Student: The target is a bacterial fructosamine kinase: MRTSLGAIAEHIAATTGQPFTLEQQRSVGGGCINQGYCLAGSGQRYFVKLNRPNQTAMFAAEALALQQMDATQTIRVPRPICWGETESNSYIVLEWIDLGGGSGDAWQAMGRHLAALHRQGTAEKFGWDRPNTIGSTPQMNDWQSDWAEFWAEQRLGYQLRLARRKGGDFPEPQRIIDGVHRILRDHRPQPSLVHGDLWSGNAAVTAQGEPIIFDPAAYYGDREVDIAMTELFGGFPGRFYQGYNEAWPLDSGYGDRRDLYNLYHVLNHFNLFGGGYGNQAKRIIQQLF

The starting design is a 63-residue minibinder: MTEEEEKRFQFYLKHLYDIALHKYKQNGGTEEEFNKLFKAAYPEIRESFFSGISIRDVLAKII

A model of the two together, with the target as the first chain:
Amino acid sequence: MRTSLGAIAEHIAATTGQPFTLEQQRSVGGGCINQGYCLAGSGQRYFVKLNRPNQTAMFAAEALALQQMDATQTIRVPRPICWGETESNSYIVLEWIDLGGGSGDAWQAMGRHLAALHRQGTAEKFGWDRPNTIGSTPQMNDWQSDWAEFWAEQRLGYQLRLARRKGGDFPEPQRIIDGVHRILRDHRPQPSLVHGDLWSGNAAVTAQGEPIIFDPAAYYGDREVDIAMTELFGGFPGRFYQGYNEAWPLDSGYGDRRDLYNLYHVLNHFNLFGGGYGNQAKRIIQQLF
Amino acid sequence: MTEEEEKRFQFYLKHLYDIALHKYKQNGGTEEEFNKLFKAAYPEIRESFFSGISIRDVLAKII
């Protein structure tokens, strides 16, 4: 673990072409599934996520997602510097971000910037170049032209099969799949680059007042999945929704789809944590299907 | 605050607890140890939620 940080410091210097002599290292929060470190030296700081050696593909997927989001020039994300593995760890190195207090103006700007990401980050189909993760759960991203089929099979169907294997008493997956097609029958969204895990723990304001988002589970999907998730765990500030709707209004059908999209995350939480998430999922299923 | 805002916070708090506890146990900690740390962090967690300040710095003190 500590021997990994020395090797990582060398990789930073090689990648940036700038000297980086590691002077300080401290443990920090890195998200729910990784160890995080601040590496400081030569007047610079970096954020490093570490995991077991067999997790290099996860960090490569995160780097690709952050690069794609950054390339849109819309909402700020931490730039990936380098990633790879040592004998002891897999890792990703990100730019260090100093966080500040949020303001209504900053949250409103975040809404506008996210809308711009969704509008400008496009693809021909729904999916992504490879599987990634949502929390510690695999997220499948096979390219499909039909949004209802993608949501039914690769999102809800996947989580339902996993939940039933864990002993959850849920309806047969085919009934839910049929229900998704019915609910989404007339909804034809553009494929938009979504954050994929956008709850308040993954959104912040920098010390300079800039909106920023972290830790994507990105793919090309319906933009509404991001907005739905912002509402699931306590909501974002109201100014955020004002900013989003100023830039790209949600249509009147969003309210009918919100719970369908959040069922994915509630099932994922059941699969990870158990408990009352199962009953929450059953209530949503009963209301929708 | 309002009763509705308090309900929103309590749902958020449960989510936060579950995620943070999961990580703490993966790193070899116990639920008993975690509960003491989480309880001590509660005022900052609450302030973060209602002020719109990122939870990420508060979580770094726990996990």

What is the site like?

Tutor: The binder's first helix lies against the target's aromatic W199, F233, H269, F273 and Y277, while its third helix reaches target loop residues around F214 and D215. All structures and binding effects here are computed, not measured.

Student: The first round is Y12P, replacing a binder tyrosine that rests on the target's F233. How does it compare with the start?

Tutor: It is predicted to bind more weakly, so the start remains the incumbent. No reliable pose emerges; proline probably disrupts the first helix as well as removing the aromatic ring.

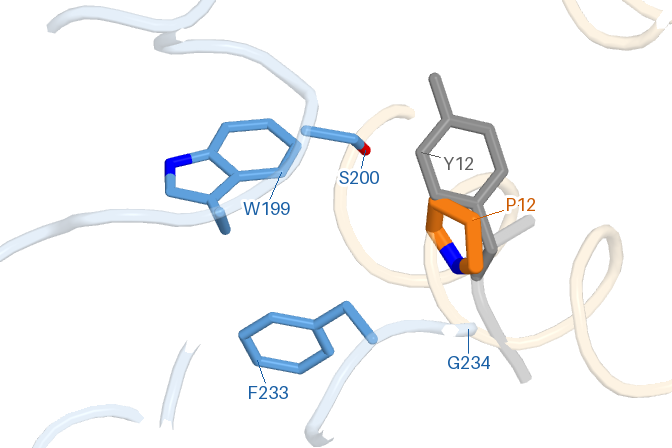
Y12P, with the old side chain gray, the new one orange, and target residues W199, S200, F233 and G234 blue. Only one of the repeated predictions is pictured each time, with dashes for its possible hydrogen bonds; the description keeps to bonds found in a majority of the models.

Student: The binder's loop residue G52 only grazes target G102 and W107. What's the verdict on G52H?

Tutor: Very favourable: predicted binding improves greatly, making this the incumbent. Histidine settles against target W107 and P237, probably covering surface that glycine cannot reach. Binder F11 loses contact with target Q280.

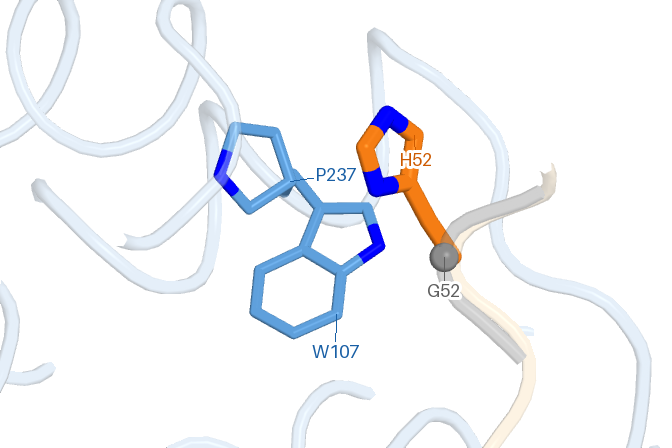
G52H beside target W107 and P237.

Student: Binder K14 brushes target Y277. Binder R56 touches target L99 and F214, hydrogen-bonds to N202 and the G201 backbone, and forms a salt bridge with D215. Would K14M + R56L hurt?

Tutor: No, binding is expected to hold about steady, and the incumbent stays. Methionine still skims Y277, leucine keeps only F214, and binder L16 and S54 leave target W199 and A204. The arginine's polar bonds may be dispensable, unless K14M compensates.

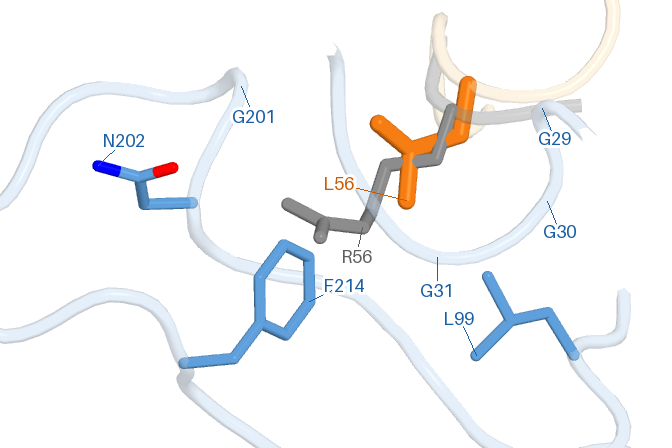
R56L among target L99, G201, N202 and F214.

Student: Binder H15 touches target W199 and F233 and hydrogen-bonds to H269, while binder H52 meets target W107 and P237. How does H15W + H52V compare?

Tutor: Its modelled binding is far weaker, with no dependable pose. Tryptophan may be too bulky, or valine too short, but the pair cannot tell us which.

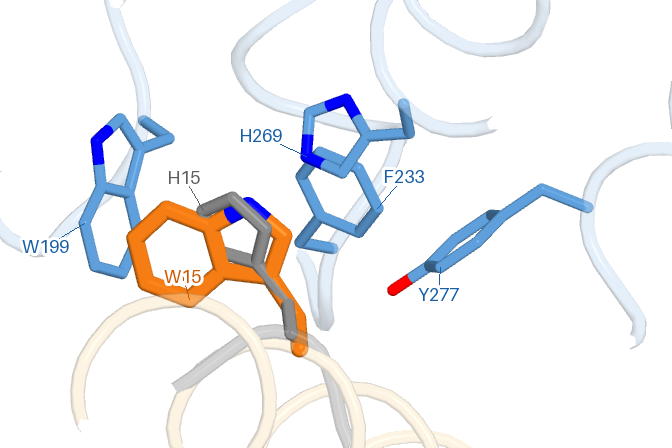
H15W laid onto the earlier pose, with target W199, F233, H269 and Y277.

Student: F49, in the binder's second helix, lies against target G234. What's the verdict on F49A?

Tutor: Strongly unfavourable, with much weaker predicted binding. The variant cannot be placed confidently. The ring probably covers the target's backbone at that glycine, and may also brace the binder's fold.

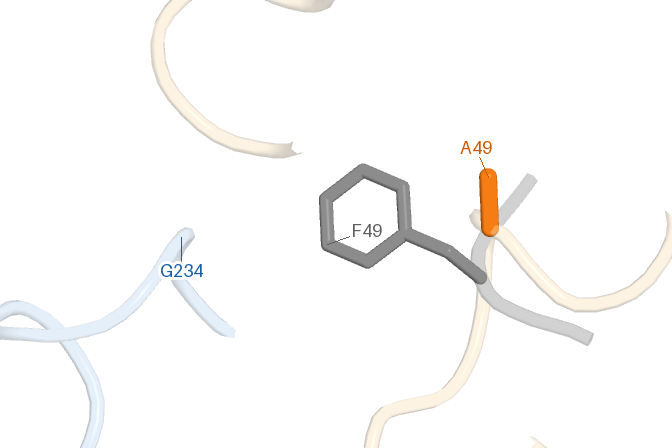
F49A laid onto the earlier pose, beside target G234.

Student: Binder R8 also touches target G234, hydrogen-bonding to its backbone. Would R8Y hurt the grip?

Tutor: Yes, it is predicted to weaken binding severely. The pose is uncertain, but a rigid ring plausibly fits this loop less well than flexible arginine.

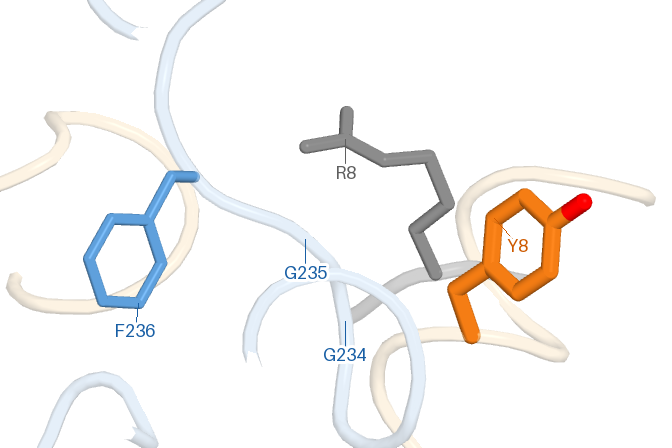
R8Y near target G234, G235 and F236.

Student: R56P replaces the binder arginine that contacts target L99, G201, N202, F214 and D215. How does it compare?

Tutor: Computed binding is far weaker. Proline retains only F214, binder R8 loses its hydrogen bond, and binder L16 leaves target W199. Since leucine is tolerated here alongside K14M, I suspect proline distorts the third helix.

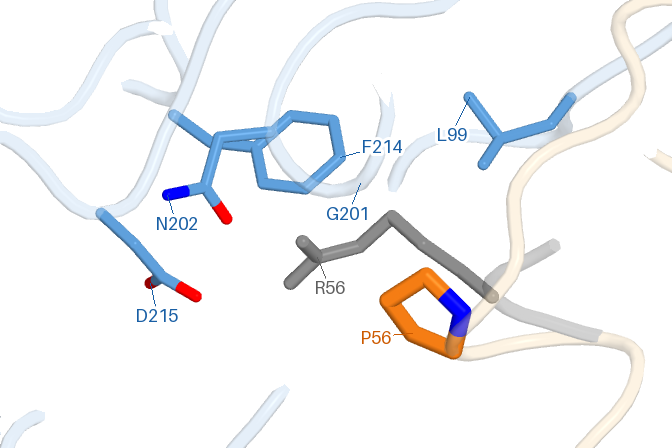
R56P among target L99, G201, N202, F214 and D215.

Student: What's the verdict on H15F, at the binder histidine nestled among target W199, F233 and H269?

Tutor: Unfavourable: predicted binding weakens. Phenylalanine touches the same residues but cannot hydrogen-bond to H269, a likely cost. Elsewhere, binder F11 regains target Q280, binder R8 loses its hydrogen bond, and binder S54 leaves target A204.

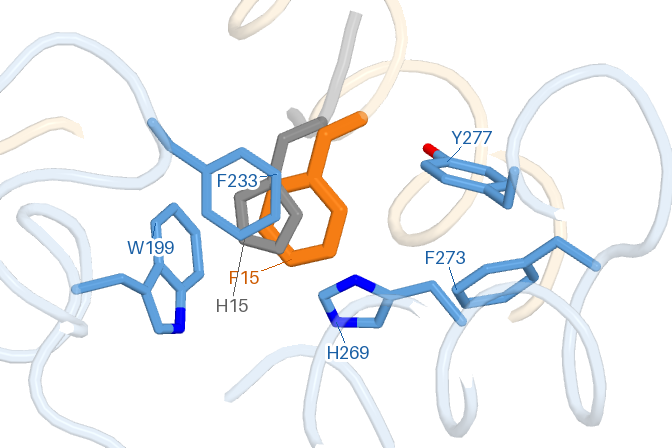
H15F among target W199, F233, H269, F273 and Y277.

Student: Binder I19 sits against target W199 and F273. Would I19V hurt?

Tutor: No, modelled binding is about the same, so the incumbent keeps isoleucine. The shorter valine loses W199 but holds F273, which seems sufficient.

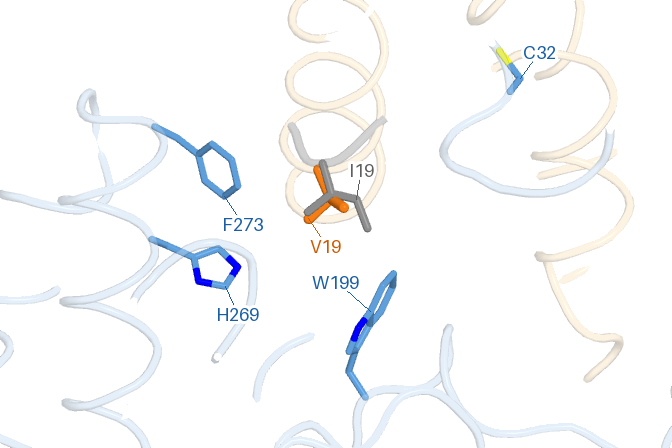
I19V near target W199 and F273.

Student: Binder R56 has its bonds to target G201, N202 and D215, and binder A60 touches target V28. How does R56Y + A60L compare?

Tutor: It is expected to bind far more weakly. Tyrosine keeps target L99 and F214 without the polar bonds, and leucine merely skims target V28, G29 and G30. Added bulk at either position could be responsible.

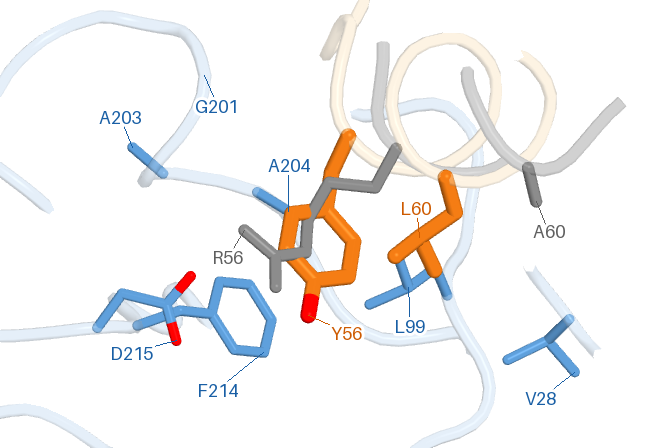
R56Y + A60L with target V28, L99, F214 and D215.

Student: In the incumbent, Y12 leans on target W199, and binder D57 scarcely reaches target L99. What's the verdict on Y12F + D57Q?

Tutor: Favourable: predicted binding improves, and both changes join G52H in the incumbent. Phenylalanine meets target F233, and glutamine rests on L99. Binder S54 gains a hydrogen bond to the target's A203 backbone, while binder A60 leaves target V28. Shedding a hydroxyl and a charge may suit these nonpolar neighbours, though neither change can be credited alone.

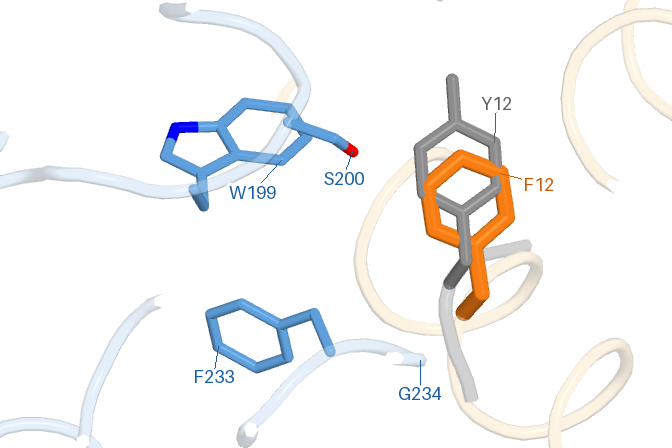
Y12F near target W199, S200, F233 and G234.

Student: Binder H15 now touches target F233 and hydrogen-bonds to Y277, while binder I19 contacts target W199 and F273. Would H15R + I19R hurt?

Tutor: Yes, predicted binding falls sharply. Binder R15 keeps only F233, although binder R19 retains its neighbours and adds a salt bridge to target D197. Burying two long, charged side chains among aromatics probably costs more than that bridge repays.

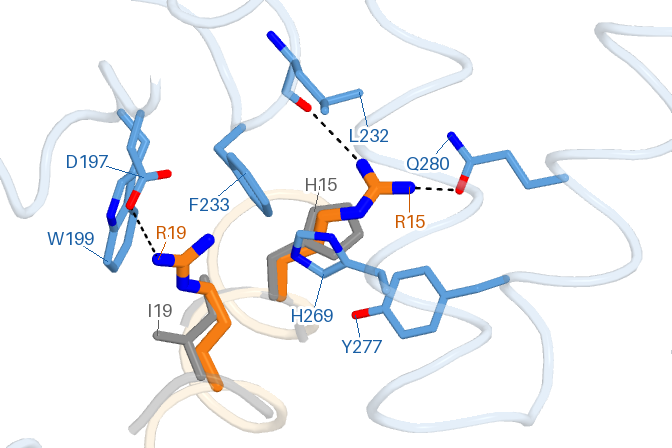
H15R + I19R with target D197, W199, F233 and Y277.

Student: Binder F11 currently has no consistent contact with the target. How does F11I compare?

Tutor: It is predicted to bind more tightly and becomes the incumbent. Isoleucine reaches target F233, and binder F12 and A20 gain target W199 and C32, respectively. Binder R8 trades its hydrogen bond for packing against target G234, while binder L16 and R56 release target W199 and L99. The smaller side chain may let the helix seat better.

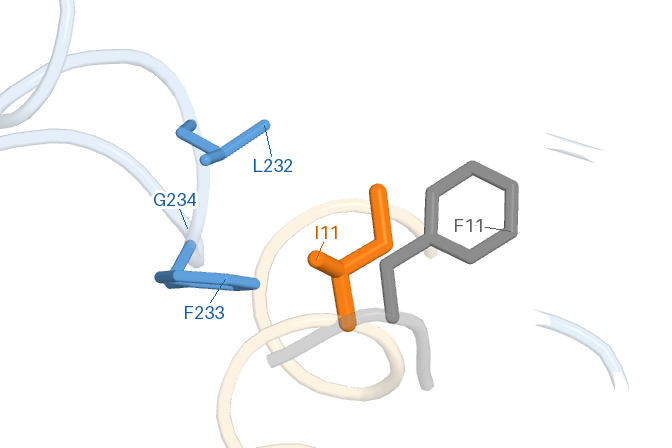
F11I beside target L232, F233 and G234.

Student: Binder F12 touches target W199, and binder H15 again sits among target W199, F233 and H269, hydrogen-bonded to the last. What's the verdict on F12I + H15F?

Tutor: Very unfavourable, with far weaker computed binding and no trustworthy pose. H15F is already a setback alone, and losing the ring at position 12 may compound it.

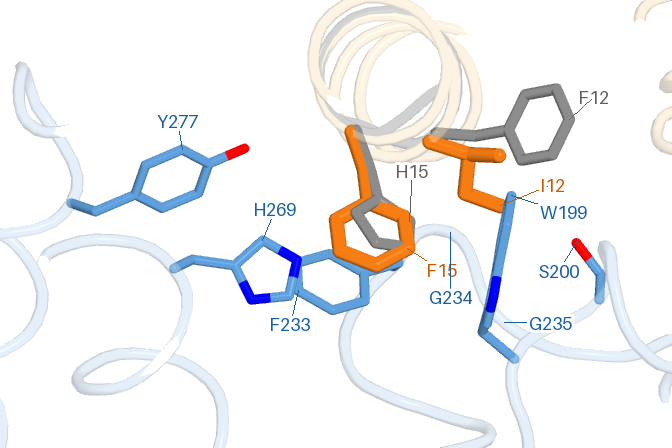
F12I + H15F laid onto the earlier pose, with target W199, F233, G234 and H269.

Student: With binder H15 holding those same partners, and binder I19 against target W199 and F273, would H15K + I19V hurt?

Tutor: No, predicted binding stays roughly level, and the incumbent stands. Lysine preserves histidine's contacts, including the H269 hydrogen bond, suggesting that the bond matters more than the ring. Valine keeps only F273, and binder A20 and H52 lose their packing against target C32 and W107.

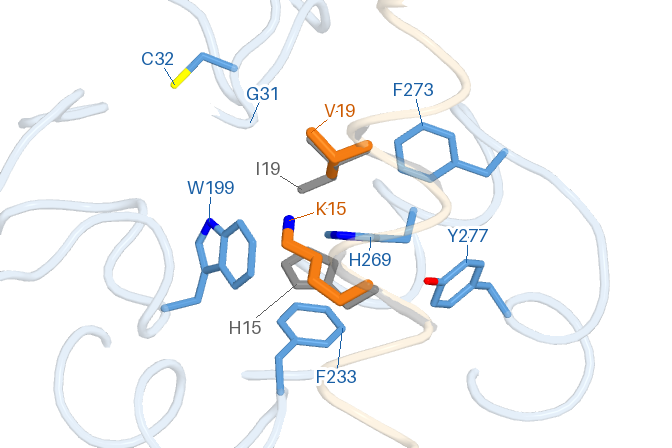
H15K + I19V with target C32, W199, F233, H269 and F273.

Student: Which design ranks best overall?

Tutor: The one carrying F11I + Y12F + G52H + D57Q, predicted to bind far better than the start: MTEEEEKRFQIFLKHLYDIALHKYKQNGGTEEEFNKLFKAAYPEIRESFFSHISIRQVLAKII

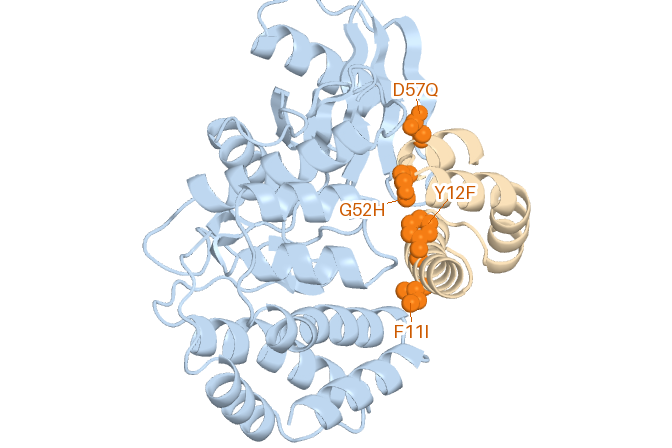
The final complex, with the target pale blue, the binder pale orange, and side chains that differ from the start as orange spheres.

Student: So what does this target want from a binder?

Tutor: The predictions favour a largely nonpolar first helix against the target's aromatic patch: isoleucine at binder position 11, an aromatic ring at 12, and isoleucine or valine at 19. Position 15 does best with a side chain that both packs and hydrogen-bonds, histidine or apparently lysine.

Around that patch, they favour binder R8 and F49 against target G234, and binder H52 against target W107 and P237. Binder Q57 suits target L99, though its benefit appears only together with Y12F. Position 56 takes arginine and seems to tolerate leucine.

They argue against proline at 12 or 56, tyrosine at 8, alanine at 49 and phenylalanine at 15. Paired changes also warn against arginines at both 15 and 19, and added bulk at both 56 and 60.